Mutating a nanobody against bacterial ribonuclease P protein

The target is the protein component of bacterial ribonuclease P: MKFSESLKKNKDFQIVYRTGNSLANRSLVMYKKENGLGKNRLGISVSKKVGNSVVRHHLTRLVRESYRLQEEHFKCGYDIVIVVRVSAKEITYADMESALIHLGKLHDIYNIS

The starting nanobody, numbered sequentially along its chain, is: QVQLVETGGGLVQTGGSLRLSCKASGRKIIFFAMGWFRQAPGKERDFVAKIEWDDDETTYADSVKGRFTISRDNASNMVYLLMNNLKPEDTAVYYCAAVPFGLEFTEDSDGLDYWGQGTQVTVSS

Co-folded model of the target and the binder:
């Protein structure tokens, strides 16, 4: 990622879960929280209920790559946590990208132009 | 900032049934693990049942297993507790509770973020 960093600390995820705004589509949940840092931090969560470690690593990589390719369209200054839903276990790369953009637009943090 | 409101309590005879409802507002329940606790007079709040977010995995206290069923309807933003074969020892105030995804819905009431006001269930002999 060029302009964003990873959200890694469990404490930071908990803050986003408790105080952030959340929206969902069929595939993903997106949490959004203003962070005051002038840059985005991306957290990714895939529950053990979605699959084994190979499946979870694959889905994590799909989210990260989809975000990276769309990064310049996202407004800055947010902690963003993406949760992959159980129904997205077999999601394609194209559908992951579409799901991410959809939630970015719903949260009003995705610039179309 | 989810508000929880329980309904469906009342007086019922031993062996009877009730269905409790918990309506959530402010946020969608798909973002929460949800559950029920109960508090008999002079006792601590005891865990009754929980349902995990995003799927239907459920856990029950031993004292209610086989008699109570927790369920939810994400479209109506409702959680239910169907209570069958009620006994006098089930008499309590029943509370709906929730925690956001990413936090554990513990069977210890101290760890839970959101609570309803409670609904009284009285089981007569």

All structures and effects on binding described here come from calculation, and none from experiment.

The first step applies F101→W to CDR3 of the starting nanobody, which serves as the template, and predicted binding is reduced. Neither aromatic side chain yields a reliable model of the complex, so no contact can explain the difference.

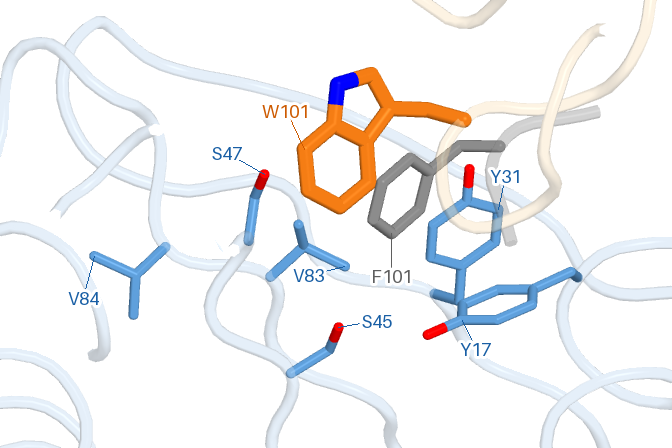
F101→W near target Y17, Y31 and V83, with the old side chain gray, the new one orange and target residues blue. Here and below, any dashes link polar atoms that lie close in one sampled model; only those that persist from model to model count as bonds in the text.

The next step combines F31→Y in CDR1 with F101→W and L103→K in CDR3, and is disfavored by the calculation. The placement of the nanobody remains uncertain, and the three effects cannot be separated.

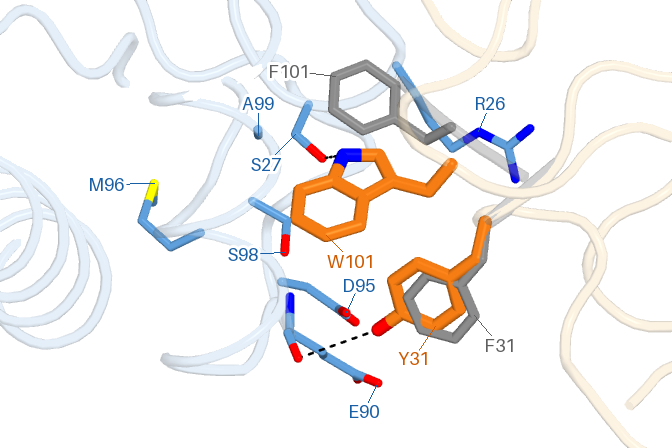
F101→W and F31→Y near target R26, S27 and M96, with the old binder laid onto the new pose.

R27→F in CDR1 is expected to reduce affinity. It exchanges a flexible, positive hydrogen-bond donor for a nonpolar ring, but there is no dependable structure in which to see the consequence.

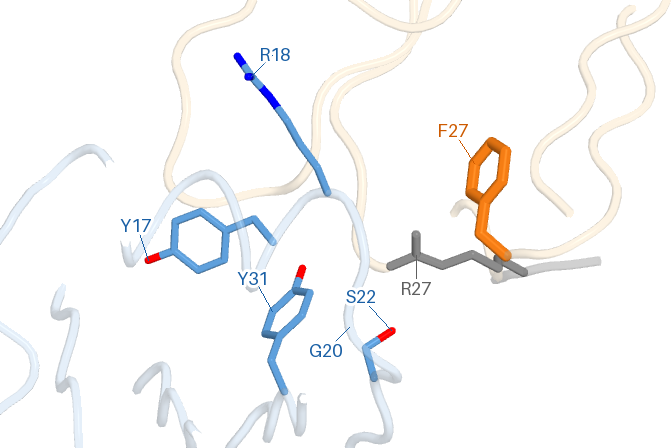
R27→F with target Y17, R18, G20 and S22.

Together, D54→I in CDR2, F101→G and L103→W are computed to be unfavorable. They remove a charge and shift aromatic bulk along CDR3 without settling the nanobody on a site.

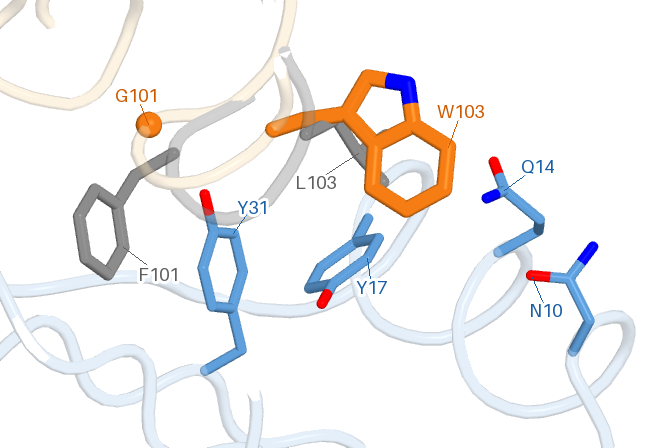
L103→W and F101→G near target N10, Q14, Y17 and Y31, with the old binder laid onto the new pose.

With G102→T in CDR3, predicted binding is reduced. Threonine allows fewer backbone conformations than glycine, though the model is too uncertain to show whether that matters here.

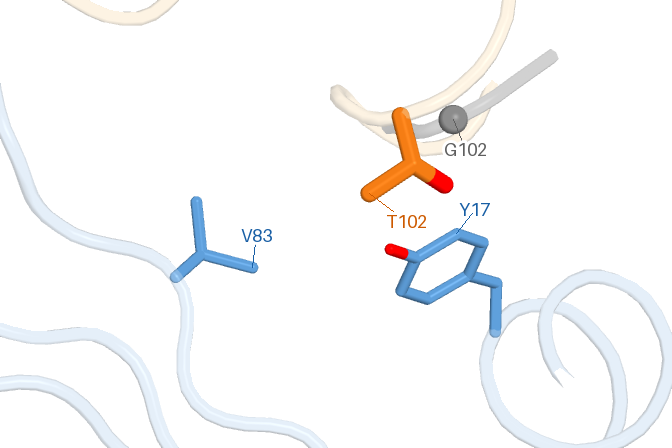
G102→T with target Y17 and V83.

The calculation disfavors F101→E. A carboxylate in place of the ring still gives no well-defined complex, and the template remains the starting sequence.

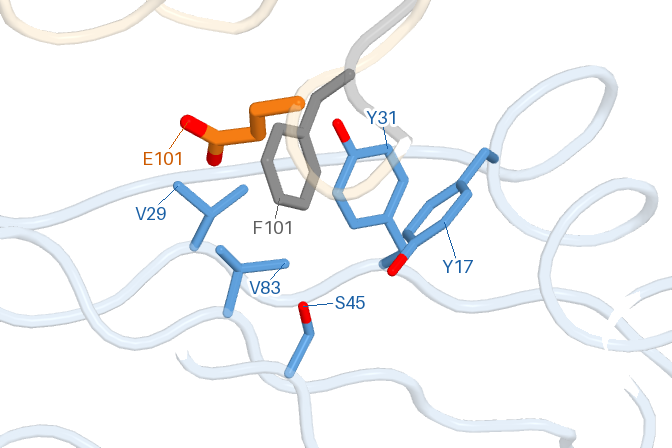
F101→E with target Y17, V29, Y31 and V83.

D54→Y, G102→F and L103→E in combination are expected to reduce affinity. No trustworthy contacts emerge, and the result says little about any one of these mutations.

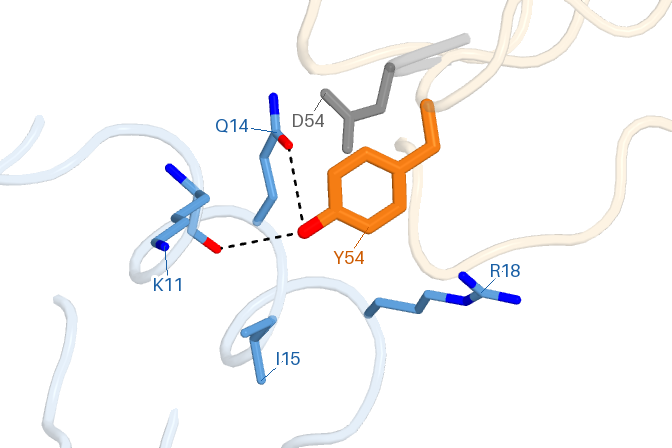
D54→Y near target K11, Q14, I15 and R18, with the old binder laid onto the new pose.

A step joining E52→R and D54→K in CDR2 with P100→F in CDR3 is computed to be unfavorable. Turning acidic residues into basic ones may suit this arginine- and lysine-rich target poorly, but the binding mode is again unresolved.

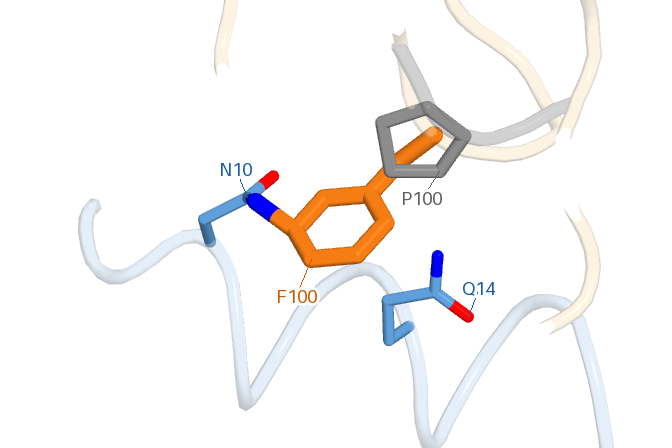
P100→F near target N10 and Q14, with the old binder laid onto the new pose.

F101→I is favored by the calculation and becomes the template. The nanobody now takes up a defined position, with the I101 side chain against target V83 and its backbone hydrogen-bonded to target Y31. Both target residues lie in β-strands. A compact, branched hydrocarbon plausibly fits this surface better than the rings of phenylalanine and tryptophan or the charge of glutamate. Since any of these residues could supply the backbone bond, the side chain probably matters by letting the loop sit in the right place.

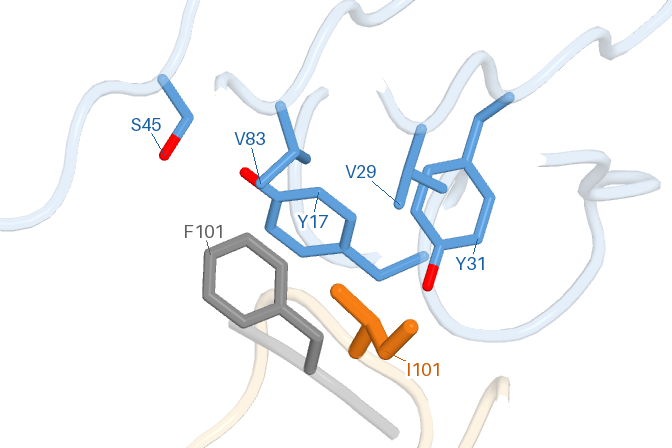
F101→I with target Y17, V29, Y31 and V83.

On this template, D54→Y is expected to reduce affinity. D54 lies against a target loop at R85 and V86, forming a salt bridge with the arginine and a hydrogen bond to the valine backbone. With tyrosine, the complex can no longer be modelled reliably. A large, neutral ring is likely a poor substitute for a carboxylate beside R85.

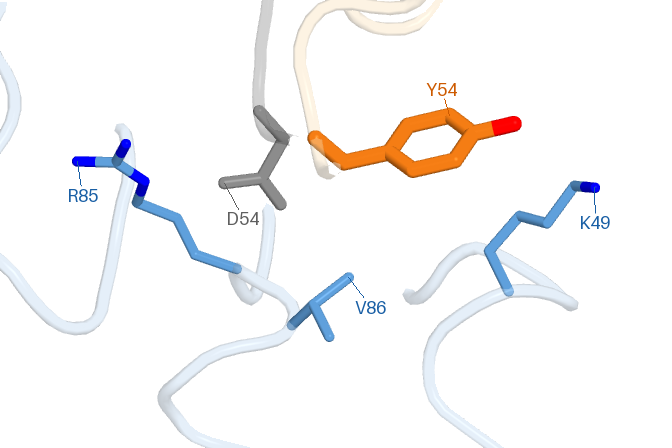
D54→Y with target K49, R85 and V86.

W53→L in CDR2 is computed to be strongly unfavorable. The tryptophan rests on target V29, V83 and R85, whereas leucine leaves the binding mode uncertain. Hydrophobicity alone appears insufficient here: a broad, flat indole can cover the valines and lie along the arginine, a span that leucine probably cannot match. The template keeps W53.

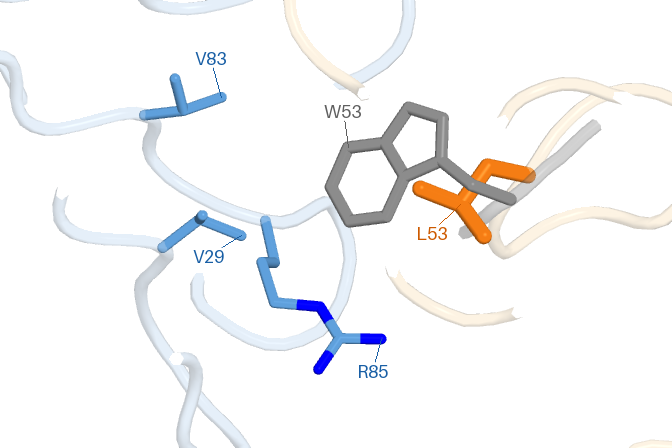
W53→L with target V29, V83 and R85.

The next step combines D54→E, L103→E and the CDR3 mutation D113→A, and predicted binding is greatly improved. All three enter the template. E54 keeps the salt bridge to target R85 but gives up the contacts with V86. L103 had touched Q14, Y17 and R18 on a target helix, and E103 stays against Y17 while forming a salt bridge with R18. That arginine had been paired with nanobody D113, whose replacement by alanine leaves only packing.

R18 thus changes acidic partners, and the surrounding contacts adjust. Nanobody Y114 gains a hydrogen bond to the R18 backbone, and nanobody R27 moves its hydrogen bond from target S22 to the backbone of target Y17. I101 reaches target V29, while W53 leaves target V83. This step alone cannot divide the credit among the three mutations.

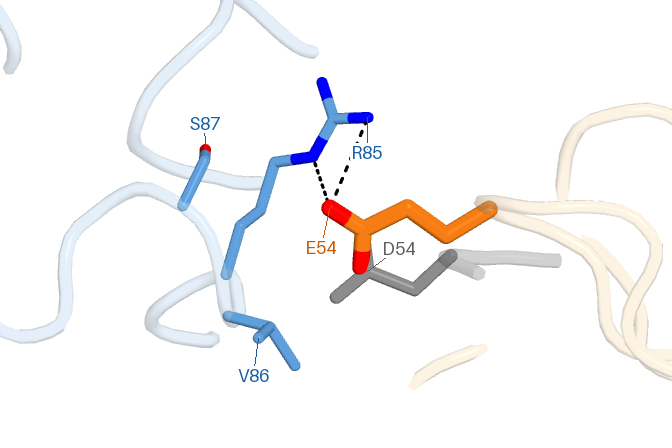
D54→E with target R85, V86 and S87.

E103→Q is expected to reduce affinity sharply. Glutamine has nearly the shape of glutamate and can still form hydrogen bonds, but it cannot make the salt bridge with target R18, and the model loses its defined pose. So large an effect from so small a substitution points to the negative charge as the important feature.

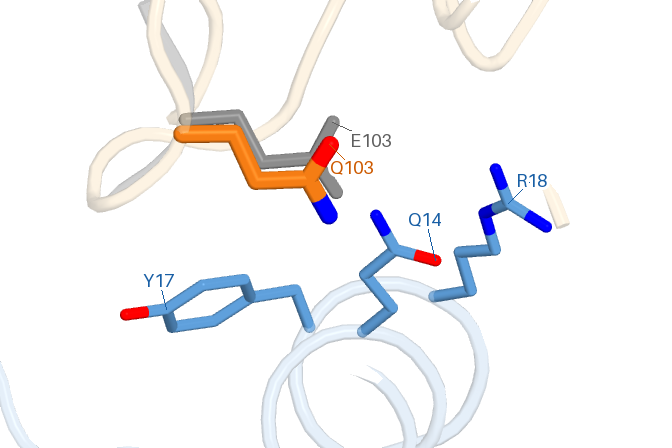
E103→Q with target Q14, Y17 and R18.

The calculation favors F32→A in CDR1, and the mutation is carried forward. Neither side chain makes a consistent contact with the target, but the nanobody shifts. Its R27 now lies against target T19 and G20 and hydrogen-bonds to the backbone of G20 in place of Y17, while its F31 moves off target S22 and L23. The predicted benefit is presumably indirect, perhaps because removing the ring lets CDR1 settle differently.

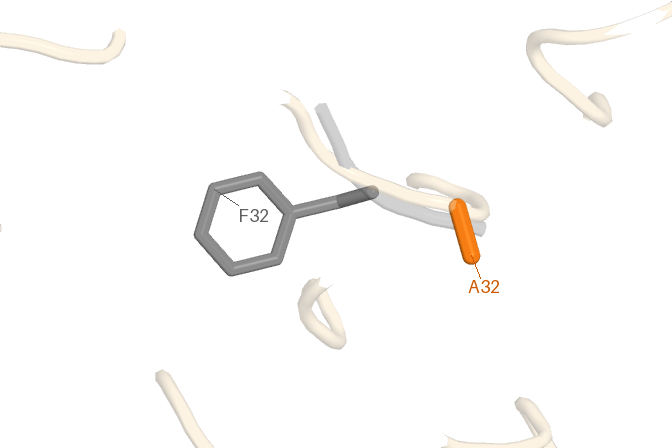
F32→A, with no target residue close enough to be drawn.

Returning to leucine with E103→L is computed to be highly unfavorable. Leucine packs against target Y17 and R18, as glutamate does in this template, but the salt bridge is gone. Together with the glutamine result, this suggests that neither packing nor neutral polarity replaces the charge. E103 stays, and it probably contributed to the predicted gain of the triple mutation. Its value may depend on context, since L103→E also appeared in a disfavored combination on the starting sequence.

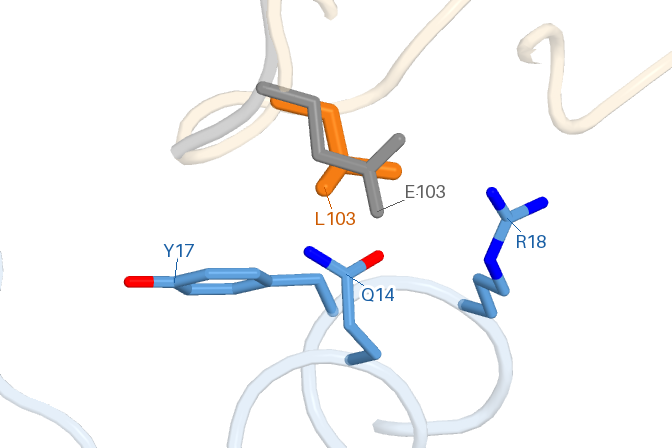
E103→L with target Q14, Y17 and R18.

With E54→D, predicted binding is essentially unchanged, and the template retains E54. Both acids form a salt bridge with target R85. Aspartate also restores the hydrogen bond to the backbone of target V86, with no evident net benefit. Charge seems to count for more than length at this position, so D54→E is unlikely to explain much of the earlier predicted gain.

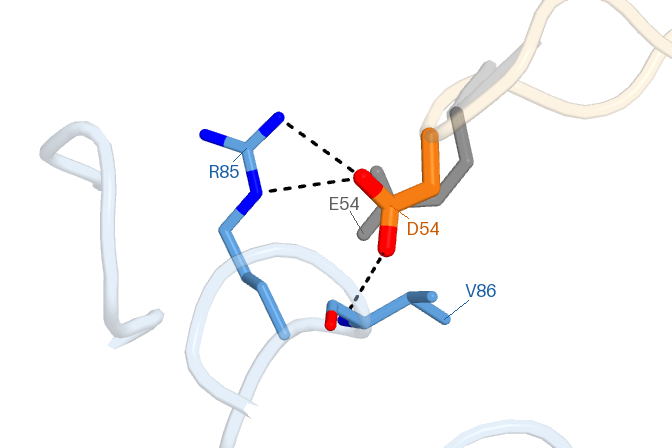
E54→D with target R85 and V86.

I29→S in CDR1 is disfavored by the calculation, and I29 is kept. The isoleucine only grazes target Y17 and S22, and serine retains a marginal contact with S22. These small differences do not readily explain the result, although the larger hydrophobic side chain might help support the loop.

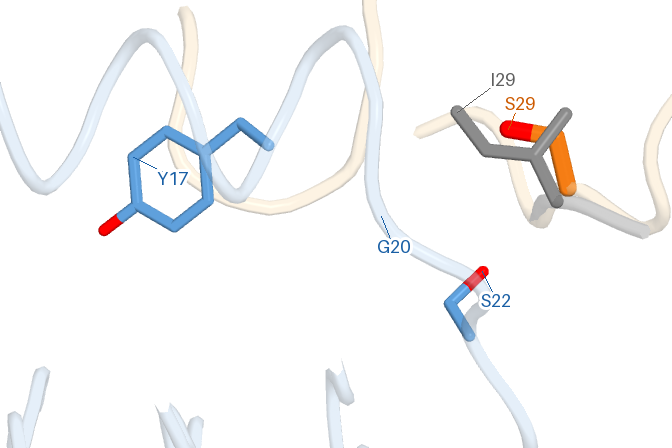
I29→S with target Y17, G20 and S22.

The best design overall carries F32→A, D54→E, F101→I, L103→E and D113→A. It is predicted to bind far better than the starting nanobody, with a confidently modelled interface. Its sequence is: QVQLVETGGGLVQTGGSLRLSCKASGRKIIFAAMGWFRQAPGKERDFVAKIEWEDDETTYADSVKGRFTISRDNASNMVYLLMNNLKPEDTAVYYCAAVPIGEEFTEDSDGLAYWGQGTQVTVSS

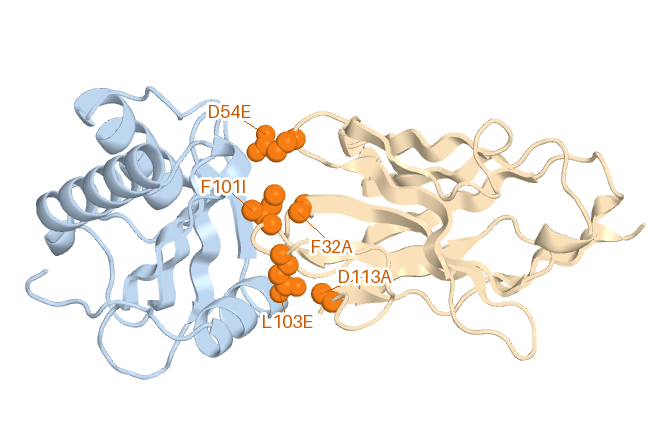
The whole final complex, with the target pale blue, the nanobody pale orange and side chains that differ from the start as orange spheres.

The predictions favor a binder that covers the target's exposed β-sheet with hydrophobic side chains and meets the neighboring basic residues with acids. On the sheet, they favor a branched aliphatic residue at nanobody position 101, against target V29, Y31 and V83, and a broad aromatic one at 53, against target A24, V29 and R85. Among the charges, they favor glutamate at 103 for target R18 and either acid at 54 for target R85. Nanobody E52 also pairs with target K49, although it was never mutated alone.

Backbone hydrogen bonds and further packing complete the modelled interface. In CDR1, R27 bonds to the backbone of target R18 and G20, the main chains of K28 and I30 bond to target S22, and I30 rests on target S22, L23 and A24. In CDR3, P100 lies against target Y17, while G111, A113 and Y114 gather around target R18. The separate contribution of A113 is unknown. At the margin of the interface, the calculation prefers isoleucine to serine at nanobody position 29, and away from direct contact it prefers alanine to phenylalanine at 32.

The predictions argue against an aromatic ring or an acid at nanobody position 101, and against tyrosine at 54. Above all, they disfavor shrinking W53 to leucine or removing the negative charge at 103.